The binder covers a patch of short strands and loops on an antibiotic acetyltransferase from Gammaproteobacteria. Valines and leucines give this surface a greasy character, while glycines leave stretches of backbone accessible and a few charged residues lie among them.

Target sequence: MYNNTLLYNSNIGRHTYIQRNCTILNTSIGRYCSIAESVKMGLGKHPVSEYISTHPFCYGKNSIHWLSKSCPPPDSHTFEETKRIMIGHDVCLGANTVILDGVTVGNGAIIGAGSVVTKNIPPYAVAAGVPCKVLYYRFNDDTRNKLEKMKWWEKDYEELELILSEFKCPDSE

The starting design is a 71-residue minibinder with three helices: GSYYSKDYEKFVRENQALRFRFAEALMYGTKEEFKKEYEKMYDWRKKNGAPEKELKEFKEFYKELDDRRFN

Modelled complex:
Amino acid sequence: MYNNTLLYNSNIGRHTYIQRNCTILNTSIGRYCSIAESVKMGLGKHPVSEYISTHPFCYGKNSIHWLSKSCPPPDSHTFEETKRIMIGHDVCLGANTVILDGVTVGNGAIIGAGSVVTKNIPPYAVAAGVPCKVLYYRFNDDTRNKLEKMKWWEKDYEELELILSEFKCPDSE
Amino acid sequence: GSYYSKDYEKFVRENQALRFRFAEALMYGTKEEFKKEYEKMYDWRKKNGAPEKELKEFKEFYKELDDRRFN
């Protein structure tokens, strides 16, 4: 039951599940994501003070913490040179994946375990490796465009029920 | 009984362990610790037949990560 996941200065969308031992820093994660164990998001730049330890939220590109024991200000994303990570909706991140600052992972992307992601990942891409590279896409172009327009992750339950029933061919059963 | 050879299973386990240590050193390690884990992965890839083009690409990737993390 207990999970040793660290979340700092991050937003997690509804229906997203995060496994144990993750470190998620300065990241927005959308809805319906699956984040496997030991995923690491956000590296930041070097620590500038021993008082702040190596904890990444205690450092900003322009920050000098002369007397502080505190973490960065609540709006640490205002440290312009360290960009927030943006994880879309319905994203699957495999175990031990590292995502660097400023990366955007598009809706519906799947990232293979043990990947190191330094570049943006397009929607519905399947990508993996060190370095992480796009291997293929889950769907053809037309389907990806339809899914992006539908934005099913923004629908409430009742709307989803209607949409799903319209897309399934009614069984004659 | 596995339908996979013991050499394949060993290869997979070693690759996974190297990626884990690489990621840990990148995230939490010192510059020296990260360099050490990079060198282990580089040597392992070379030993296992990675083409020169891929080794060069991996070296440049390490330099990019090192710069972003420690500079």

All structures and outcomes here are computed, with each effect inferred by comparing predicted interfaces, and nothing is measured. Every variant is built on and compared with the working design, the best one so far. Edits always refer to the binder.

## Variant 1: positions 19 and 27

The edits are p.Arg19Gln + p.Met27Trp, both in helix 1. Arg19 hydrogen-bonds to the backbone of target Ala113, and Met27 rests on target Thr23, Lys40, Gly42 and Leu43.

The pair is predicted to boost binding and becomes the working design. Gln19 gives up the hydrogen bond, but Trp27 extends its reach to target Leu25, Met41, Val48 and Val98. The broad indole ring plausibly covers this greasy patch better, though the edits are not tested separately.

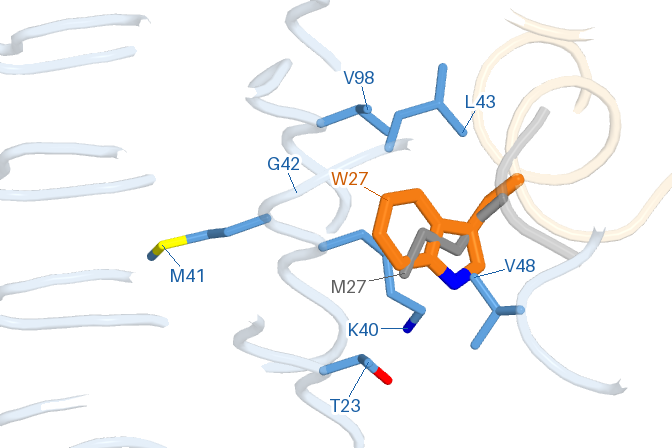
Here p.Met27Trp is shown with target Lys40, Leu43 and Val98, with the old side chain gray, the new one orange and the target blue. In every panel, a dashed line is a polar contact in that particular model; the description keeps to bonds found in a majority of the models.

## Variant 2: positions 20 and 45

In p.Phe20Met + p.Arg45Met, the phenylalanine lies against target Asn96, Ala113 and Gly114, while the arginine hydrogen-bonds from helix 2 to the backbone of target Val130.

The modelled interface deteriorates sharply. Met20 retains only Asn96, and Met45 has no lasting contact. The losses may add up, but neither can be singled out.

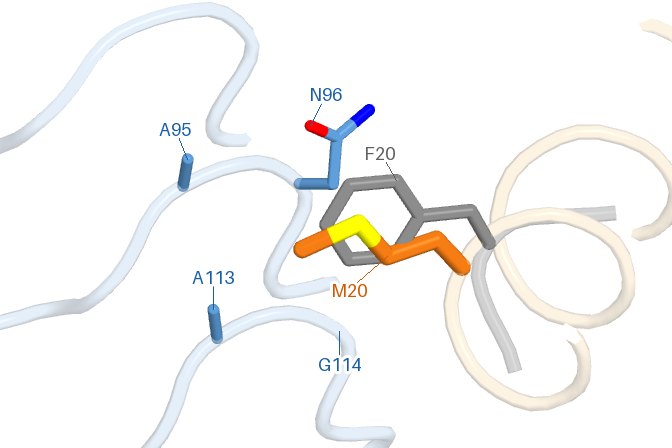
The edit p.Phe20Met beside target Asn96, Ala113 and Gly114.

## Variant 3: positions 27 and 68

Next comes p.Trp27Leu + p.Arg68Gln. Trp27 covers the patch around target Leu43, and Arg68, in helix 3, touches target Leu100 and forms a salt bridge with Asp101.

Affinity is expected to fall steeply. Leu27 reaches only target Lys40, Leu43 and Val98, and neutral Gln68 loses the salt bridge. Reduced hydrophobic coverage is a likely contributor.

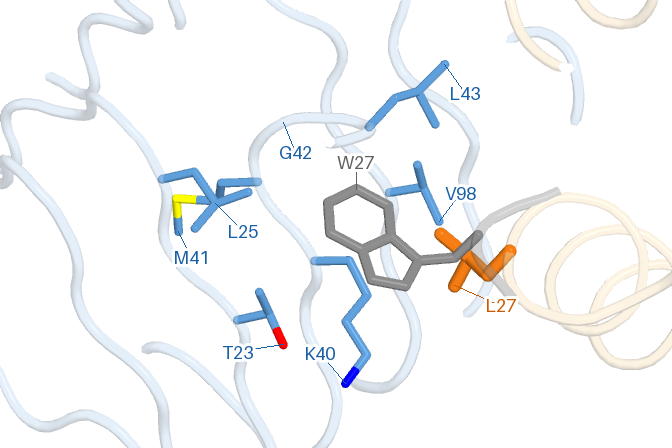
The edit p.Trp27Leu among target Lys40, Leu43 and Val98.

## Variant 4: positions 28, 58, 64 and 68

This variant carries p.Tyr28Trp + p.Phe58Leu + p.Glu64Lys + p.Arg68Gln. On the target, Tyr28 meets Lys40, Phe58 grazes Val130 and Pro131, Glu64 grazes Thr118, and Arg68 pairs with Asp101.

It is predicted to bind much worse. Trp28 adds target Val48, but Lys64 makes no stable contact and Gln68 only skims the surface. Glutamine at 68 recurs in a large decline, making it a suspect without isolating it.

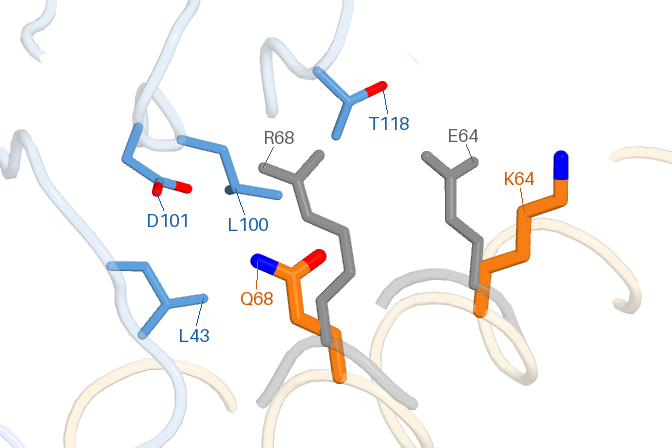
The edits p.Arg68Gln and p.Glu64Lys with target Leu100, Asp101 and Thr118.

## Variant 5: positions 17 and 22

Helix 1 receives p.Ala17Pro + p.Phe22Leu. Ala17 makes no lasting target contact, whereas Phe22 sits on target Val116 and Val130.

These edits are predicted to diminish binding greatly. Leu22 merely brushes Val130, suggesting that it is too small to span both valines. Proline could also strain the helix.

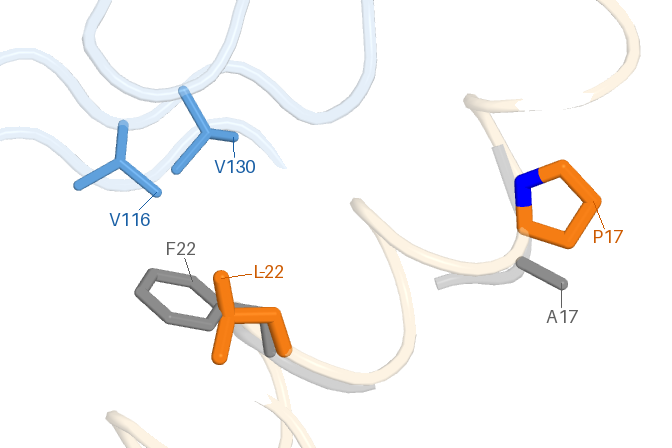
The edits p.Phe22Leu and p.Ala17Pro with target Val116 and Val130.

## Variant 6: positions 17 and 50

In p.Ala17Pro + p.Ala50Phe, the proline is paired with a loop edit. Neither alanine holds on to the target.

Predicted binding is about level, so the working design stays. Neither new residue engages the target. Proline seems tolerable here, which points to p.Phe22Leu as the costly edit in variant 5.

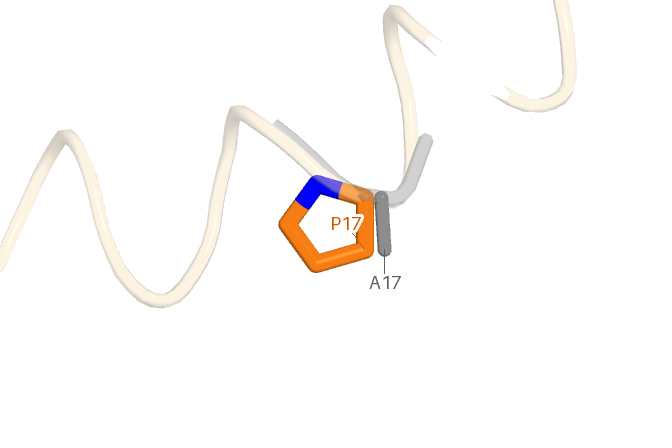
The edit p.Ala17Pro, with no target residue near enough to draw.

## Variant 7: positions 4, 30, 34 and 50

The set p.Tyr4Arg + p.Thr30Asn + p.Phe34Leu + p.Ala50Phe changes three loop residues and position 34 in helix 2. None has a persistent target contact.

The modelled interface improves, and all four edits are kept. The new residues make no steady contacts either, while binder Leu26 gains target Val116 and Trp27 loses target Val98. These contacts do not explain the gain.

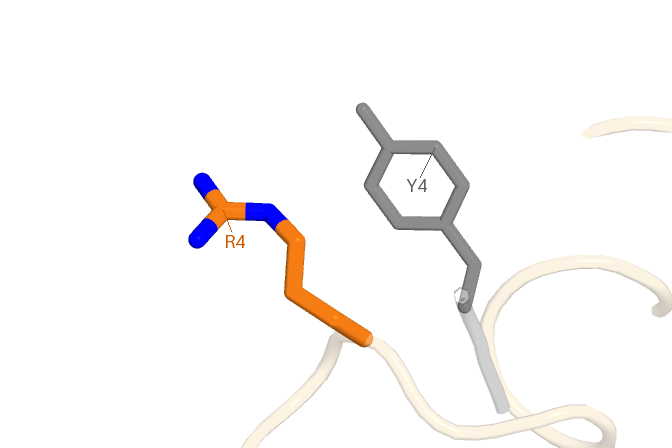
The edit p.Tyr4Arg, with the old binder laid onto the new pose and no target residue close enough to draw.

## Variant 8: positions 18 and 69

With p.Leu18Ser + p.Arg69Leu, one edit replaces a leucine that makes no steady target contact, and the other an arginine lying against target Leu43.

The combination is expected to enhance affinity and becomes the working design. Leu69 keeps Leu43, a natural nonpolar partner. Elsewhere, binder Tyr8 settles on target Gly129 and hydrogen-bonds to the backbone of Val130 and Pro131. That added grip may explain the gain, although which edit brings it about is unclear.

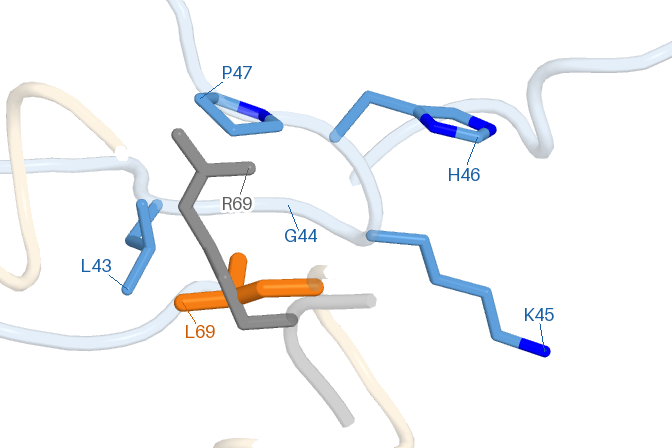
The edit p.Arg69Leu beside the target loop from Leu43 to Pro47.

## Variant 9: positions 8 and 61

Two aromatics change in p.Tyr8Leu + p.Phe61Leu. Besides its hydrogen bonds, Tyr8 touches target Gly129 and Lys133. Phe61 covers target Val116, Thr118, Val130 and Pro131.

Predicted binding drops heavily. Leu8, which has no hydroxyl, loses the hydrogen bonds and meets only target Leu135, while Leu61 loses Val116. Both changes probably loosen the hold around Val130.

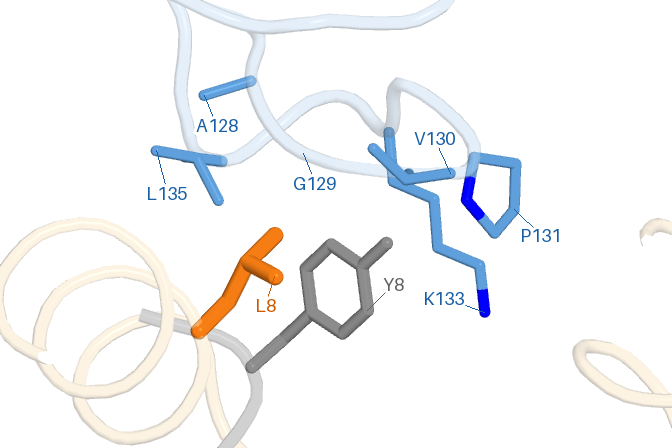
The edit p.Tyr8Leu near target Gly129, Val130, Pro131 and Leu135.

## Variant 10: positions 20 and 57

Here the edits are p.Phe20Ile + p.Glu57Lys. Phe20 touches target Asn96, Ala113 and Gly114, and Glu57 now has no regular target partner.

Expected affinity hardly moves, and neither edit is adopted. Ile20 keeps only Asn96 and Lys57 remains unengaged, so the ring's extra contacts appear dispensable in this design.

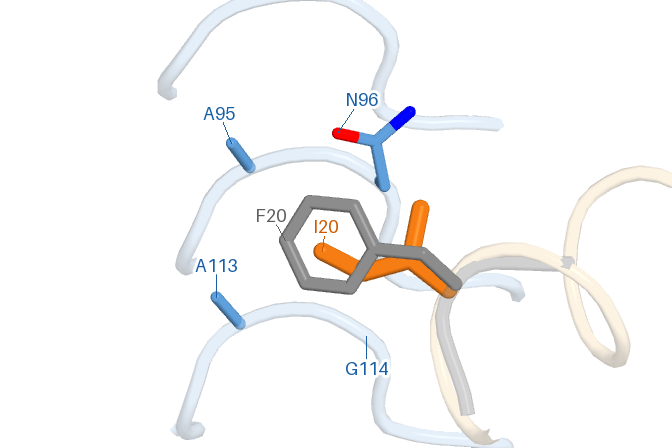
The edit p.Phe20Ile with target Asn96, Ala113 and Gly114.

## Variant 11: positions 11 and 28

The pair p.Phe11Ser + p.Tyr28Arg alters two lightly engaged residues. Phe11 grazes target Val130, and Tyr28 grazes target Lys40 and Ser49.

The variant is predicted to bind far worse. Neither replacement holds a contact, and binder Tyr8 loses its backbone hydrogen bonds. Phe11 may help position Tyr8, or Arg28 may be unwelcome near the positive Lys40.

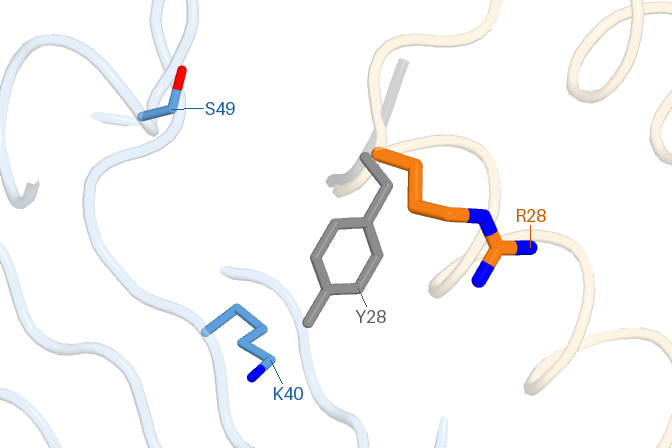
The edit p.Tyr28Arg near target Lys40 and Ser49.

## Variant 12: positions 9 and 58

In p.Glu9Lys + p.Phe58Met, the glutamate leans on target Leu135 and the phenylalanine on target Val130 and Pro131.

The modelled interface is essentially as good as before, and the working design stands. Lys9 adds target Tyr136, while Met58 touches its partners only lightly. Both sites seem forgiving, unless their effects cancel.

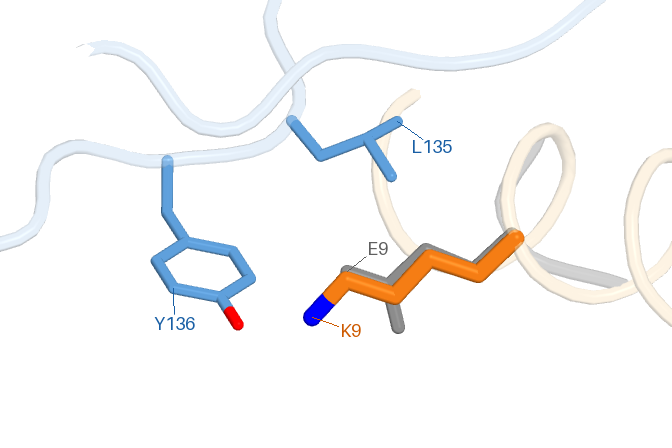
The edit p.Glu9Lys beside target Leu135 and Tyr136.

## Variant 13: positions 3 and 20

This variant combines p.Tyr3Phe + p.Phe20Gln. Tyr3 reaches from a loop to target Lys133, and Phe20 lies on target Asn96, Ala113 and Gly114.

No clear change in binding is predicted, so the edits are set aside. Phe3 lets go of Lys133, and Gln20 keeps just Asn96. Position 20 apparently accepts even a polar side chain.

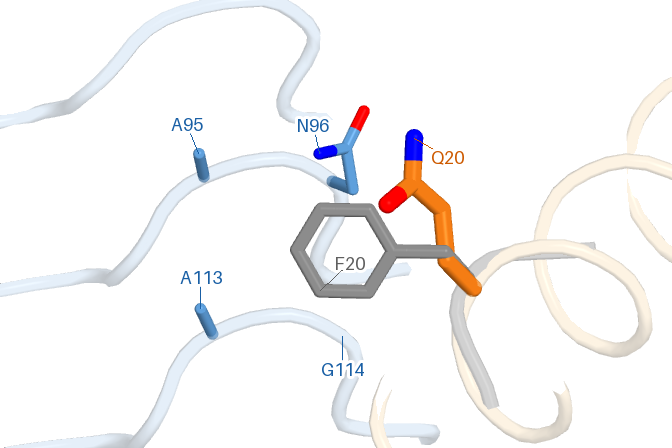
The edit p.Phe20Gln with target Asn96, Ala113 and Gly114.

## Variant 14: positions 68 and 69

The end of helix 3 receives p.Arg68Leu + p.Leu69Gln. Arg68 hydrogen-bonds to the backbone of target Leu43, touches Lys45 and Leu100, and pairs with Asp101. Leu69 rests on Leu43.

Affinity is expected to stay similar, and the working design is unchanged. Leu68 nestles against target Leu43, Gly44 and Leu100, while Gln69 makes only glancing contacts. Nonpolar packing may substitute for the salt bridge, something glutamine at 68 would do poorly.

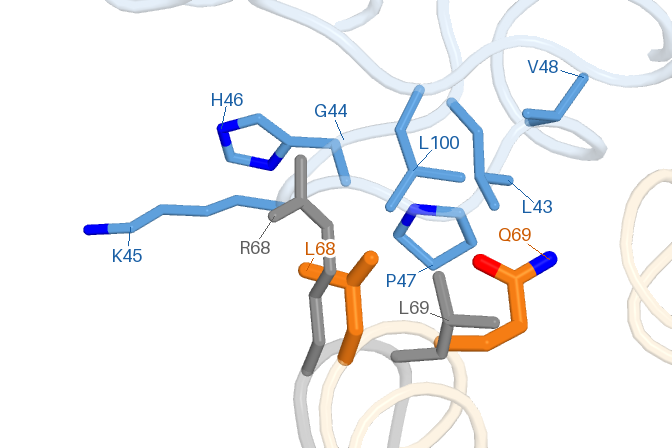
The edits p.Arg68Leu and p.Leu69Gln near target Leu43, Gly44 and Leu100.

## Variant 15: positions 45 and 58

The edits p.Arg45Gln + p.Phe58Leu affect one target loop, where Arg45 bonds to the backbone of Val130 and Phe58 presses on Val130 and Pro131.

Predicted binding holds steady, and neither is retained. Gln45 disengages and Leu58 barely reaches the loop. Binder Gln19 gains a hydrogen bond to the Val130 backbone, perhaps compensating.

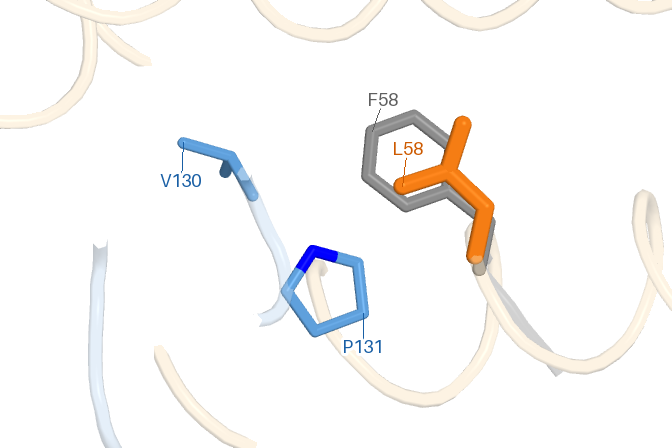
The edit p.Phe58Leu against target Val130 and Pro131.

## Variant 16: positions 26, 27, 29 and 45

Now come p.Leu26Lys + p.Trp27Tyr + p.Gly29Phe + p.Arg45Lys. Leu26 touches target Leu43 and Val116, Trp27 covers its broad patch, Gly29 has no stable contact, and Arg45 bonds to target Val130.

The variant is predicted to bind much worse, with a placement too uncertain to read contacts from. A charge among nonpolar residues at 26 and a smaller ring at 27 are plausible causes.

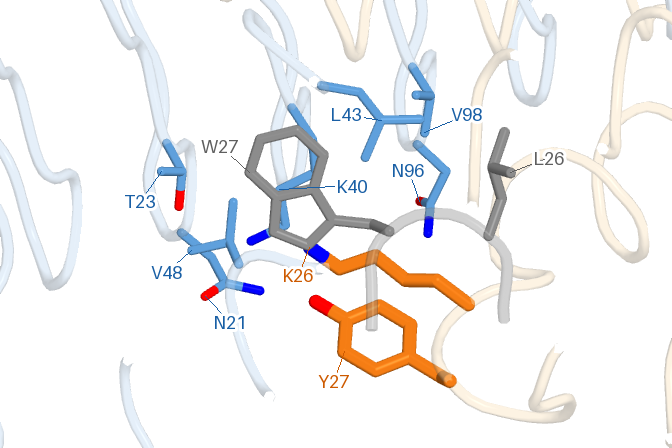
The edits p.Trp27Tyr and p.Leu26Lys, laid onto the earlier design's pose, near target Lys40, Leu43 and Val98.

## Variant 17: positions 23 and 41

In p.Ala23Gly + p.Met41Phe, the alanine lightly touches target Asn96, Val98, Gly114 and Val116, and binder Met41 rests on target Val130.

The modelled interface deteriorates badly. Gly23 grazes only Val98, and although Phe41 keeps Val130, the binder shifts and Tyr8 loses its hydrogen bonds. Glycine may weaken helix 1, or the rigid ring may crowd its neighbours.

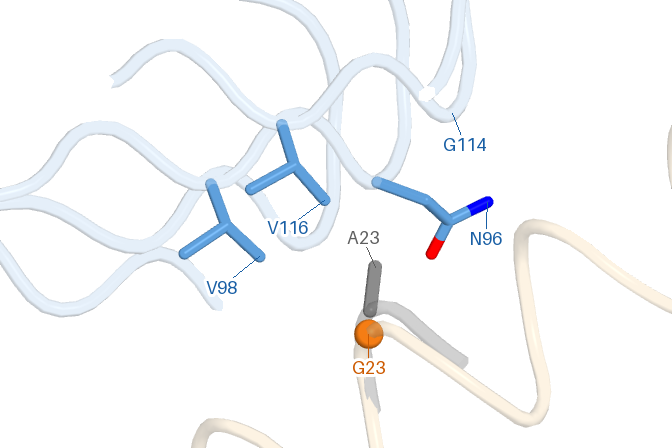
The edit p.Ala23Gly facing target Asn96, Val98, Gly114 and Val116.

## Variant 18: positions 19, 23, 29 and 54

This set is p.Gln19Trp + p.Ala23Leu + p.Gly29His + p.Glu54Asp. Gln19 touches target Val130, Ala23 skims the area around target Val98, Gly29 is unengaged, and Glu54 forms a salt bridge with target Lys133.

Together they are expected to reduce affinity sharply. Trp19 moves to target Asn96 and Gly114, and His29 hydrogen-bonds to the backbone of target Gly44 and Lys45. However, the binder shifts, and both the salt bridge and Tyr8's hydrogen bonds disappear. The added bulk may prevent the original seating.

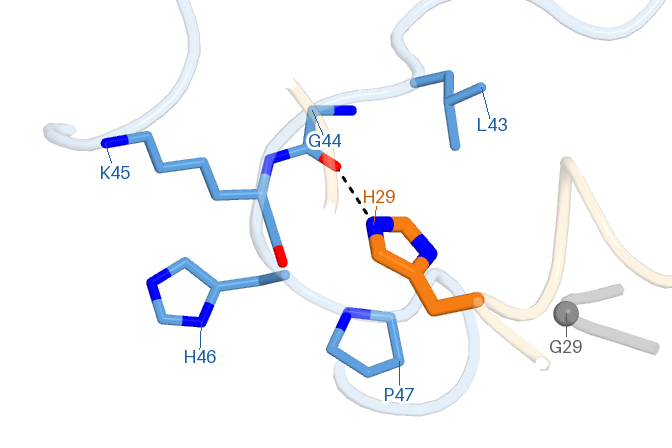
The edit p.Gly29His beside target Leu43, Gly44, Lys45, His46 and Pro47.

## What this target favors

The best design is variant 8, which includes the edits of variants 1 and 7. It is predicted to bind far better than the start, with a confidently modelled interface.

Final sequence: GSYRSKDYEKFVRENQASQFRFAEALWYGNKEELKKEYEKMYDWRKKNGFPEKELKEFKEFYKELDDRLFN

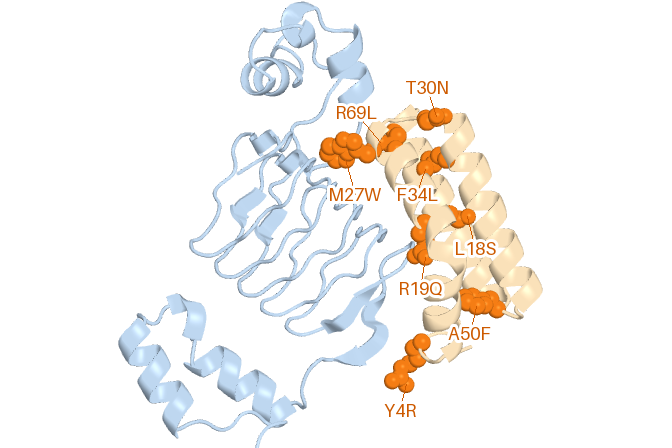
The final complex, with the target pale blue, the binder pale orange and side chains that differ from the start as orange spheres.

The predictions favor a hold on two regions, though every lesson comes from combined edits. Around target Leu43, they favor a broad tryptophan at binder position 27 beside a nonpolar Leu26. Around target Val116 and Val130, they favor phenylalanines at binder 22 and 61, with Tyr8 hydrogen-bonding to the target backbone.

Binder position 68 appears to suit either arginine, pairing with target Asp101, or leucine, packing on Leu100. Positions 9, 20, 57 and 58 seem more permissive.

The predictions discourage shrinking the central aromatics, placing a charge at 26 or glutamine at 68, and changing the size of Ala23. Lightly engaged residues such as binder Phe11 and Tyr28 also deserve care, and new contacts seem a poor trade when they come with a shifted binder and the loss of Tyr8's hydrogen bonds.